The binder covers a patch of a glutathione S-transferase from Alphaproteobacteria where short helices and loops present two tryptophans, several aspartates and an arginine. The binder is an 89-residue helical miniprotein. All structures and outcomes here are computed, and none comes from a binding experiment.

Target sequence: MIYKVLTADQLAEVERGGLMQAPVDIADGYVHFSTSKQVQETLSTWFWDQTGCVLVSVSSNDFGPDLKWEVSRGGDFFPHVYAEVREYHISSIWPLDEFDADGSPLAPEFVLRQPEPTSKPERKA

Starting binder: SSELEKLVDKRIGRKVDEIKDHMQTPGYGVNMVLMGVENLMSKIESKIEALENSEEKDEVRDKAIALLYAYLRELRIYKEALEAAAALQ

Folding the sequences together gives this model.
């Protein structure tokens, strides 16, 4: 499973039959996702004090060659989807209604315990 | 700790420092960092507006506003650099 944070407006667009995307996804030309081990940093860095967000999961196996693991900060690989992502790709949805002391939304405990996809490349030292 | 830290929201300074670190060490893509800068600038602008509209007009409030404007000036420098980098992609 791979995970994406959506605003309330972005979720509403998906539910109307539109694309799952944020402005940064449009600018980069692919849909940004996080693994279970990356999601809390994503929330802390980009979504602090954001209310009404949801976390969605999709199967990393649903995209074939359109899923690319690309190097980002620290040499870690992040899952990027070079395809349209729609409501029927969603496996689960969690409201992000709990926050830490710094205002970061908290990822659900269930999500944090999940393994990363086996398709993720090994990080070089 | 201080009344100034409460008015400014000390998390803002930490977030500006995080952006600065991203500028010095490649991490997230250029467009991701640019979005983060723009979002942080918007939060700071909203805070300044709230302080400017407050009924209490004292030296601490004025110092808080000045500090928030200093953060905006720093973030504008980062924004311009990121926009230039994005144009080269």
């Amino acid at each position: 499973m791979i995970y994406k944070v959506l605003t309330a407006d972005q979720l509403a667009e998906v539910e109307r039959g539109g694309l799952m995307q944020a402005p940064v996804d449009i600018a980069d030309g692919y849909v940004h996702f996080s693994t279970s081990k990356q999601v809390q940093e994503t929330l802390s860095t980009w979504f602090w004090d954001q209310t009404g967000c949801v976390l969605v999961s999709v199967s990393s196996n649903d995209f074939g060659p359109d899923l690319k693991w690309e190097v980002s900060r620290g040499g870690d690989f992040f899952p990027h989807v070079y395809a349209e992502v729609r409501e029927y790709h969603i496996s689960s949805i969690w409201p992000l209604d709990e926050f830490d002391a710094d205002g970061s939304p908290l990822a659900p405990e269930f999500v944090l315990r999940q393994p990363e996809p086996t398709s993720k490349p090994e990080r070089k030292a | 700790s201080s009344e100034l830290e409460k008015l400014v929201d000390k998390r803002i300074g930490r977030k500006v420092d995080e952006i600065k670190d991203h500028m010095q060490t490649p991490g997230y893509g250029v467009n991701m960092v640019l979005m983060g800068v723009e979002n942080l600038m918007s939060k700071i602008e909203s805070k300044i507006e709230a302080l400017e509209n407050s009924e209490e007009k004292d030296e601490v409030r004025d110092k808080a506003i000045a500090l928030l404007y200093a953060y905006l000036r720093e973030l504008r420098i980062y924004k311009e650099a990121l926009e230039a980098a994005a144009a080269l992609q």

At the start, the binder's second helix presents R11, R14 and K15 to the target's S44, W48, D49 and D102. Its third helix brings N31, M32 and M35 to the area around target V24, D28 and W46, and L40 and K43 to W48. The loop between these helices passes target R73. Each mutant is built on, and compared with, the best design so far, which I call the incumbent.

For the M32W mutant, the predicted strength of binding grows. The binder's methionine, in the third helix, lies against target V24, H32 and W46. Tryptophan keeps those neighbours, reaches F47 and hydrogen bonds to H32, while binder M35 shifts from V24 to W46. The larger ring plausibly fills this mostly nonpolar site more fully. This mutant becomes the incumbent.

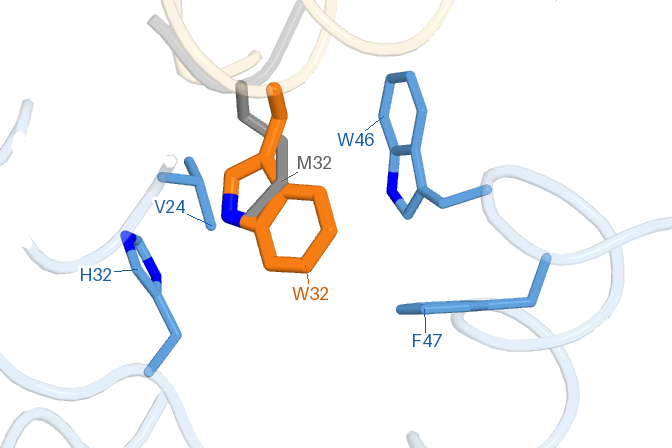
M32W beside target V24, H32, W46 and F47, with the old side chain gray, the new one orange and target residues blue. These views use one predicted model apiece and draw its polar contacts as dashes; a bond that most other predictions lack is treated as absent in the text.

Under K15N plus W32F, modelled binding to the target is far worse. No reliable bound arrangement emerges, so there are no new contacts to inspect. The binder gives up a lysine that leans on target W48 and hydrogen bonds to the backbone of S44, along with the new tryptophan. Either loss could matter.

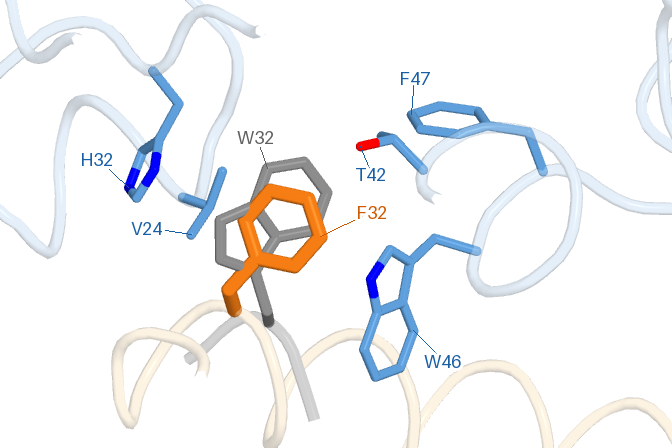
W32F with target V24, H32, T42, W46 and F47.

K15S alone is likely a large setback. Serine hydrogen bonds to target W48, but loses the lysine's packing against that residue and its bond to the S44 backbone. A backbone bond between binder G27 and target R73 also goes. I infer that serine is too short to do both of lysine's jobs.

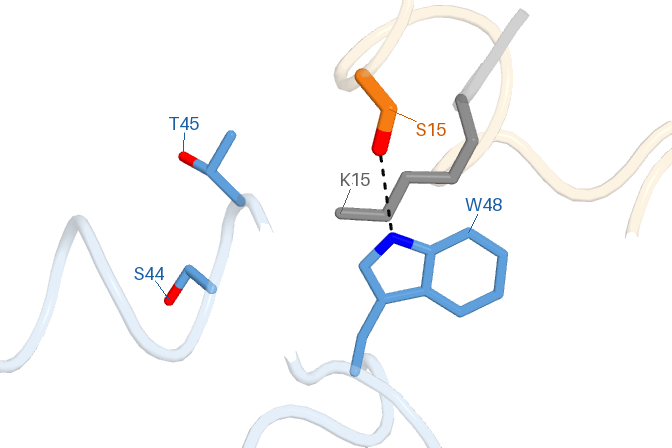
K15S with target S44, T45 and W48.

There is reason to expect that W32F with D62E makes binding weaker. Phenylalanine keeps target V24 and W46 but loses H32 and F47, and binder R14 loses its salt bridge to target D102. Binder position 62, in the fourth helix, has no lasting contact with the target in either form. That makes W32F the likelier culprit, though the pair cannot establish it.

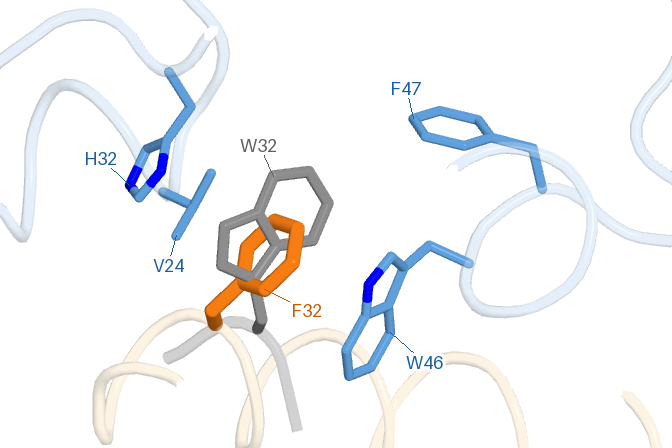
W32F with target V24, H32, W46 and F47.

All told, the Y28F mutant is predicted to bind about as well as the incumbent. Binder Y28, a loop residue, starts out touching target E41 and W46, but in the incumbent rests against R73. Phenylalanine finds no consistent partner, and the backbone bond from binder G27 to R73 disappears, apparently at little cost.

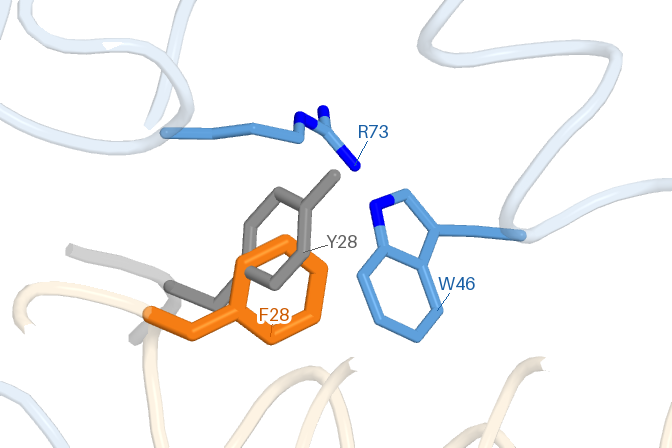
Y28F with target W46 and R73.

Should Y28G be adopted, the target is expected to be held about equally tightly. Glycine only grazes target R73, and the same backbone bond is lost. Since even removing the whole ring is tolerated, it seems to contribute little here. The incumbent keeps its tyrosine.

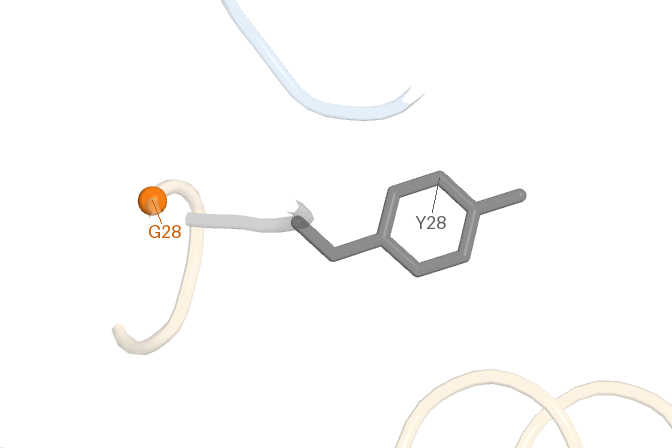
Y28G, with the old binder laid onto the new pose and no target residue close enough to be drawn.

For the R11L plus K15A mutant, the computed strength of binding shrinks sharply, and the binder has no dependable placement. In the incumbent, R11 lies against target W48 and D102, forms a salt bridge with D49 and hydrogen bonds to the D102 backbone. Leucine and alanine offer neither charge nor side-chain hydrogen bonds, which probably suits this acidic area poorly.

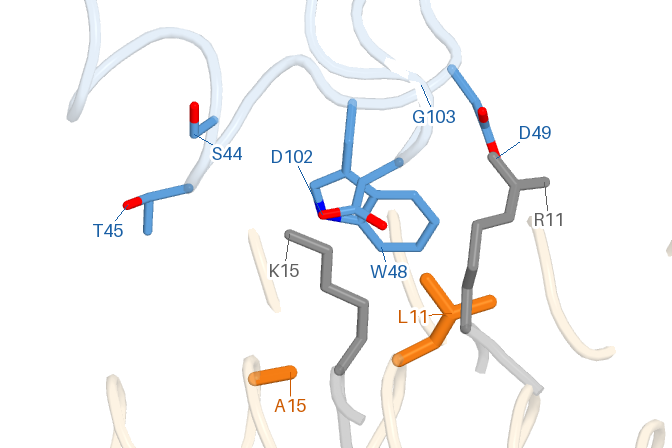
R11L and K15A with target S44, T45, W48, D49, D102 and G103.

Under R11Y, predicted binding is worse. Tyrosine still rests on target W48 and hydrogen bonds to D49, but the salt bridge and arginine's contacts with D102 are gone. Binder K15 also loses its bond to target S44. New contacts from binder M35 to target V24 and from K43 to D49 do not compensate, suggesting that position 11 needs charge as well as bulk.

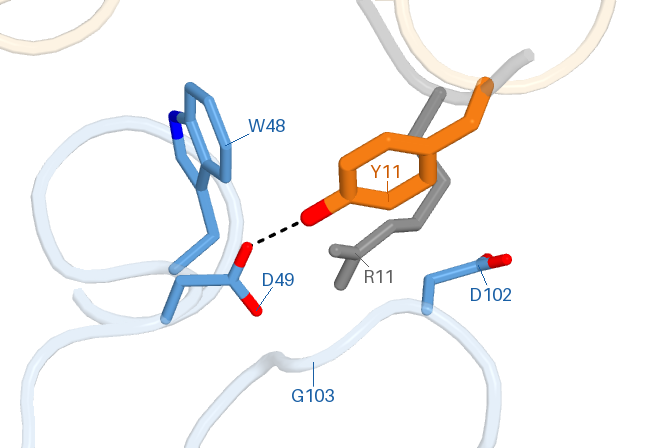
R11Y with target W48, D49, D102 and G103.

R11N with K43M is likely a major setback. The prediction settles on no trustworthy complex. Asparagine is shorter than arginine and neutral, while methionine removes the charge from another binder residue beside target W48. Losing positive charge near the target's aspartates is a reasonable explanation, but the two effects cannot be separated.

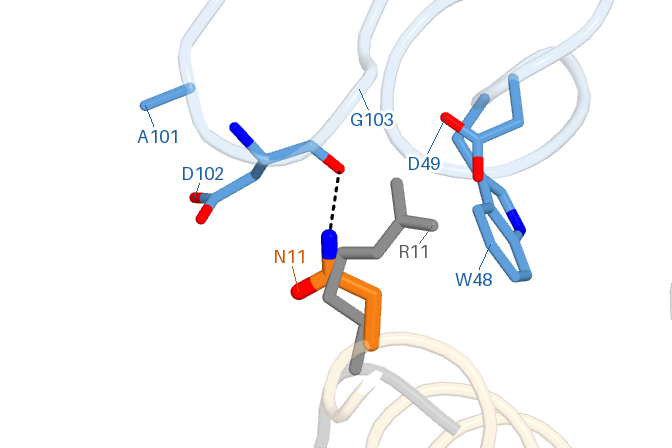
R11N with target W48, D49, A101, D102 and G103.

There is reason to expect that L40K makes binding much weaker. The leucine, in the binder's third helix, sits against target W48, and with lysine there no convincing pose is found. Presumably this spot needs a nonpolar side chain, and a charge is costly to tuck against the ring. Being near aspartates is evidently not enough to make lysine welcome.

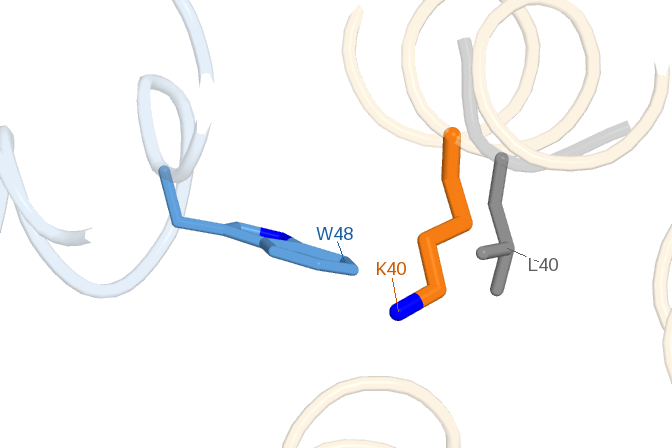
L40K with target W48.

All told, the R11L plus W32L mutant binds far more weakly in the prediction, again without a clear docking position. The binder loses arginine's links to target D49 and D102, and tryptophan's hydrogen bond to target H32. The result fits the other replacements of R11 and says little about leucine at 32 by itself.

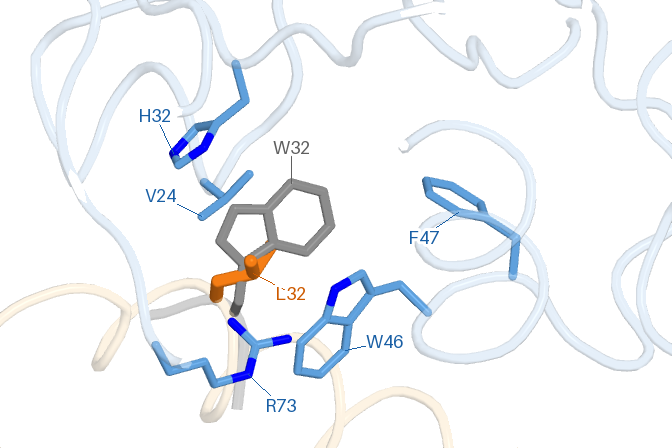
W32L with target V24, H32, W46, F47 and R73.

Should K15R and N31E be adopted, the target is expected to be held far more weakly. There is no credible complex to examine. Binder N31 touches target A27 and hydrogen bonds to D28, so glutamate would put like charges together. Arginine preserves the charge at binder position 15 but changes its shape, and could also be responsible.

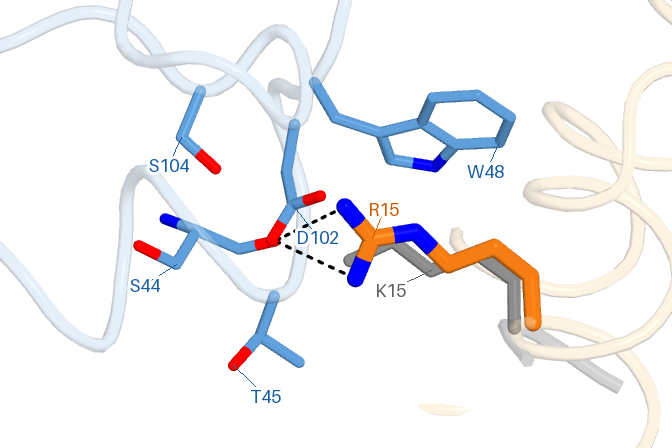
K15R with target S44, T45, W48, D102 and S104.

For the H22F plus G29S mutant, the modelled strength of binding grows. Histidine, in the binder's second helix, only brushes target W46, whereas phenylalanine nestles against T45, W46 and R73. The new loop serine is just within reach of target D28, and binder N31 settles closer against that aspartate. Binder G27 loses its backbone-to-backbone bond with target R73, and Y28 leaves R73 too. The added ring packing looks the likelier source of the gain, though the edits arrive together. Both pass into the new incumbent.

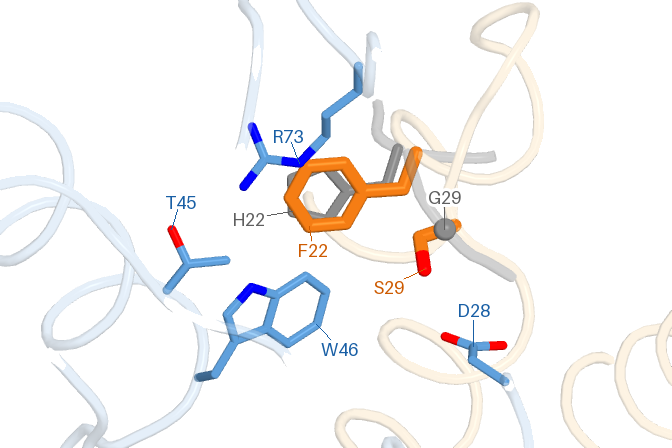
H22F and G29S with target D28, T45, W46 and R73.

Under W32F alone, computed binding is worse. Phenylalanine still meets target V24, H32 and W46, but does not reach F47 and lacks the ring NH to hydrogen bond with H32. Binder K43 also loses a bond to the backbone of target W48. With this loop, the smaller ring seems an incomplete substitute for tryptophan.

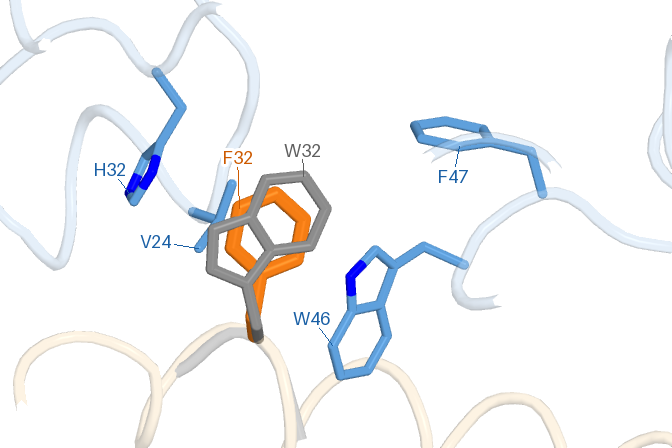
W32F with target V24, H32, W46 and F47.

Y28G with W32L is likely an improvement. Leucine touches only target V24 and W46, and the K43 bond to target W48 is lost here too. Meanwhile, glycine skims target V71, S72 and R73, where the tyrosine had no settled contact, and binder T25 comes to rest against R73. The contacts do not fully explain the gain. Perhaps the two smaller residues let the loop sit closer, but neither can take the credit alone. This mutant becomes the incumbent.

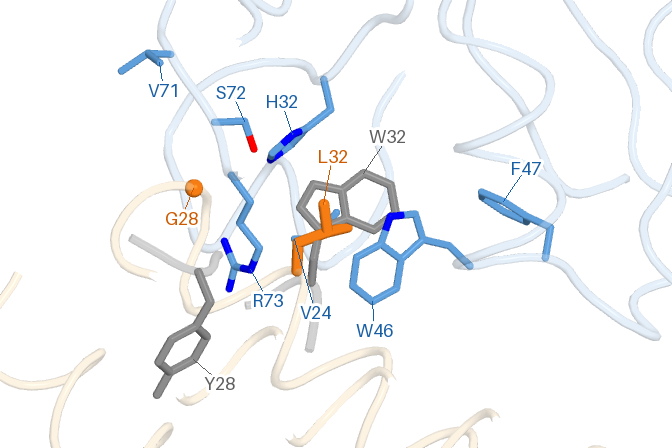
W32L and Y28G with target V24, H32, W46, F47, V71, S72 and R73.

There is reason to expect that K15R by itself makes binding far weaker. Arginine stays against target W48 but misses the S44 backbone, and binder T25 parts from target R73. Positive charge is therefore not enough. Lysine's compact amino group probably fits the backbone site in a way that a broad guanidinium cannot.

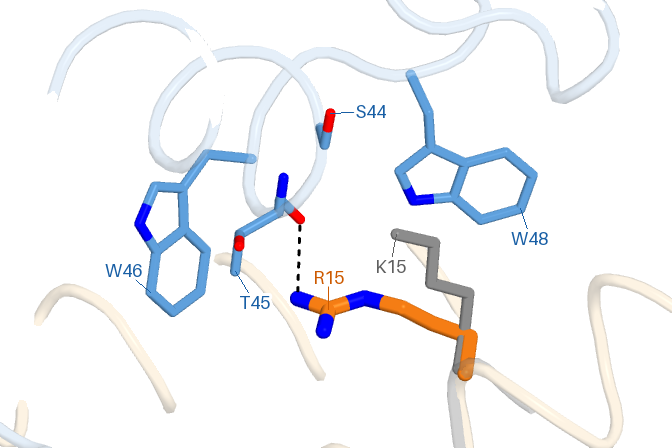
K15R with target S44, T45, W46 and W48.

All told, the T25N plus L32Y mutant is predicted to bind more weakly. Asparagine in the binder's loop keeps only a glancing contact with target R73. Tyrosine adds target H32 to V24 and W46, and binder V33 replaces M35 against W46. Either the looser loop contact or the bulkier ring could account for the decline.

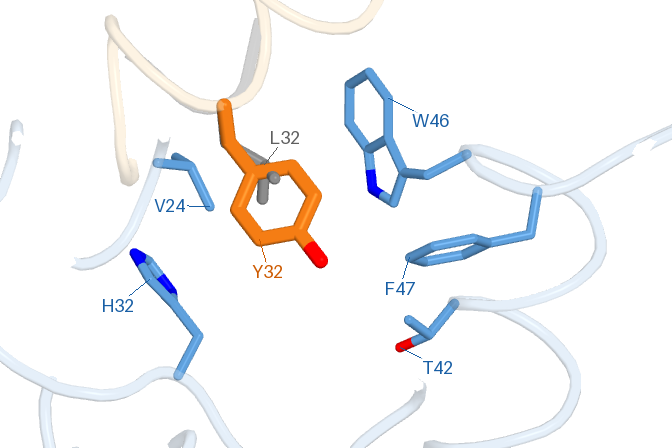
L32Y with target V24, H32, T42, W46 and F47.

Should K15S be adopted in this incumbent, the target is expected to be held more weakly. Serine again trades lysine's packing and its bond to target S44 for a hydrogen bond to W48. Binder K43 regains its bond to the W48 backbone, but T25 leaves target R73 and binder D9 sits near the like-charged target D49. The penalty is milder than before, but again points to a need for lysine's reach.

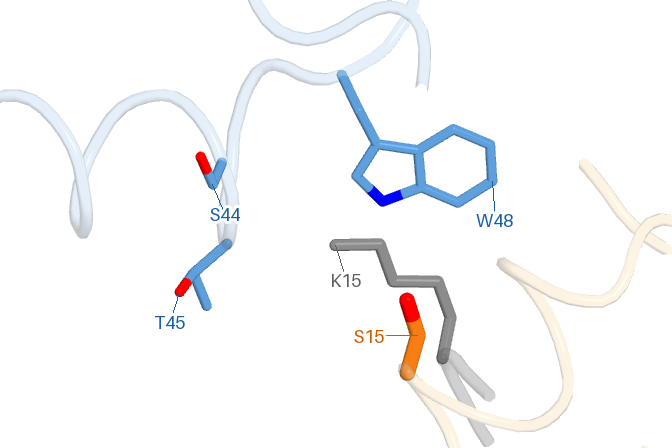
K15S with target S44, T45 and W48.

For the F22H mutant, the predicted strength of binding shrinks. Histidine keeps target R73 but loses T45 and W46, and a new contact between binder L32 and target H32 does not make up for it. Because binder S29 stays in place, this reversal isolates a benefit from phenylalanine, probably its nonpolar ring lying against target W46.

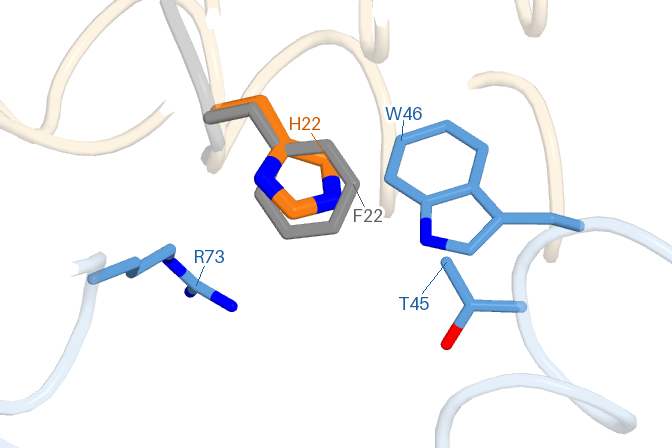
F22H with target T45, W46 and R73.

The best design overall carries H22F, Y28G, G29S and M32L. It is predicted to bind far better than the starting binder, with a confidently modelled interface.

Final binder: SSELEKLVDKRIGRKVDEIKDFMQTPGGSVNLVLMGVENLMSKIESKIEALENSEEKDEVRDKAIALLYAYLRELRIYKEALEAAAALQ

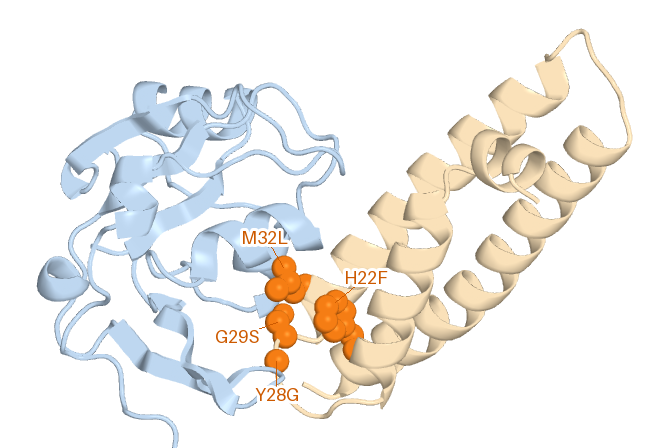
The whole final complex, with the target pale blue, the binder pale orange and the side chains that differ from the start as orange spheres.

Around target W48, the predictions favor long, positively charged side chains in specific places: arginine at binder position 11 to reach D49 and D102, and lysine at 15 to lie along W48 and bond to the S44 backbone. Position 40 should stay nonpolar. Binder R14 adds a salt bridge to D102 and K43 flanks W48, though neither is tested alone.

Around target W46, they favor phenylalanine at binder position 22 and a hydrophobic residue at 32, supported by M35. Tryptophan beats methionine and phenylalanine at 32 when position 28 is tyrosine, yet leucine paired with glycine at 28 does better still, so choose that residue together with the loop. In the best design, binder T25 and G27 meet target R73, while the small, neutral S29 and N31 hydrogen bond to target D28.

The predictions argue against neutral residues at binder position 11, serine or even arginine at 15, lysine at 40 and histidine at 22. An acidic residue at 31 is also suspect, although that evidence comes only from a paired edit.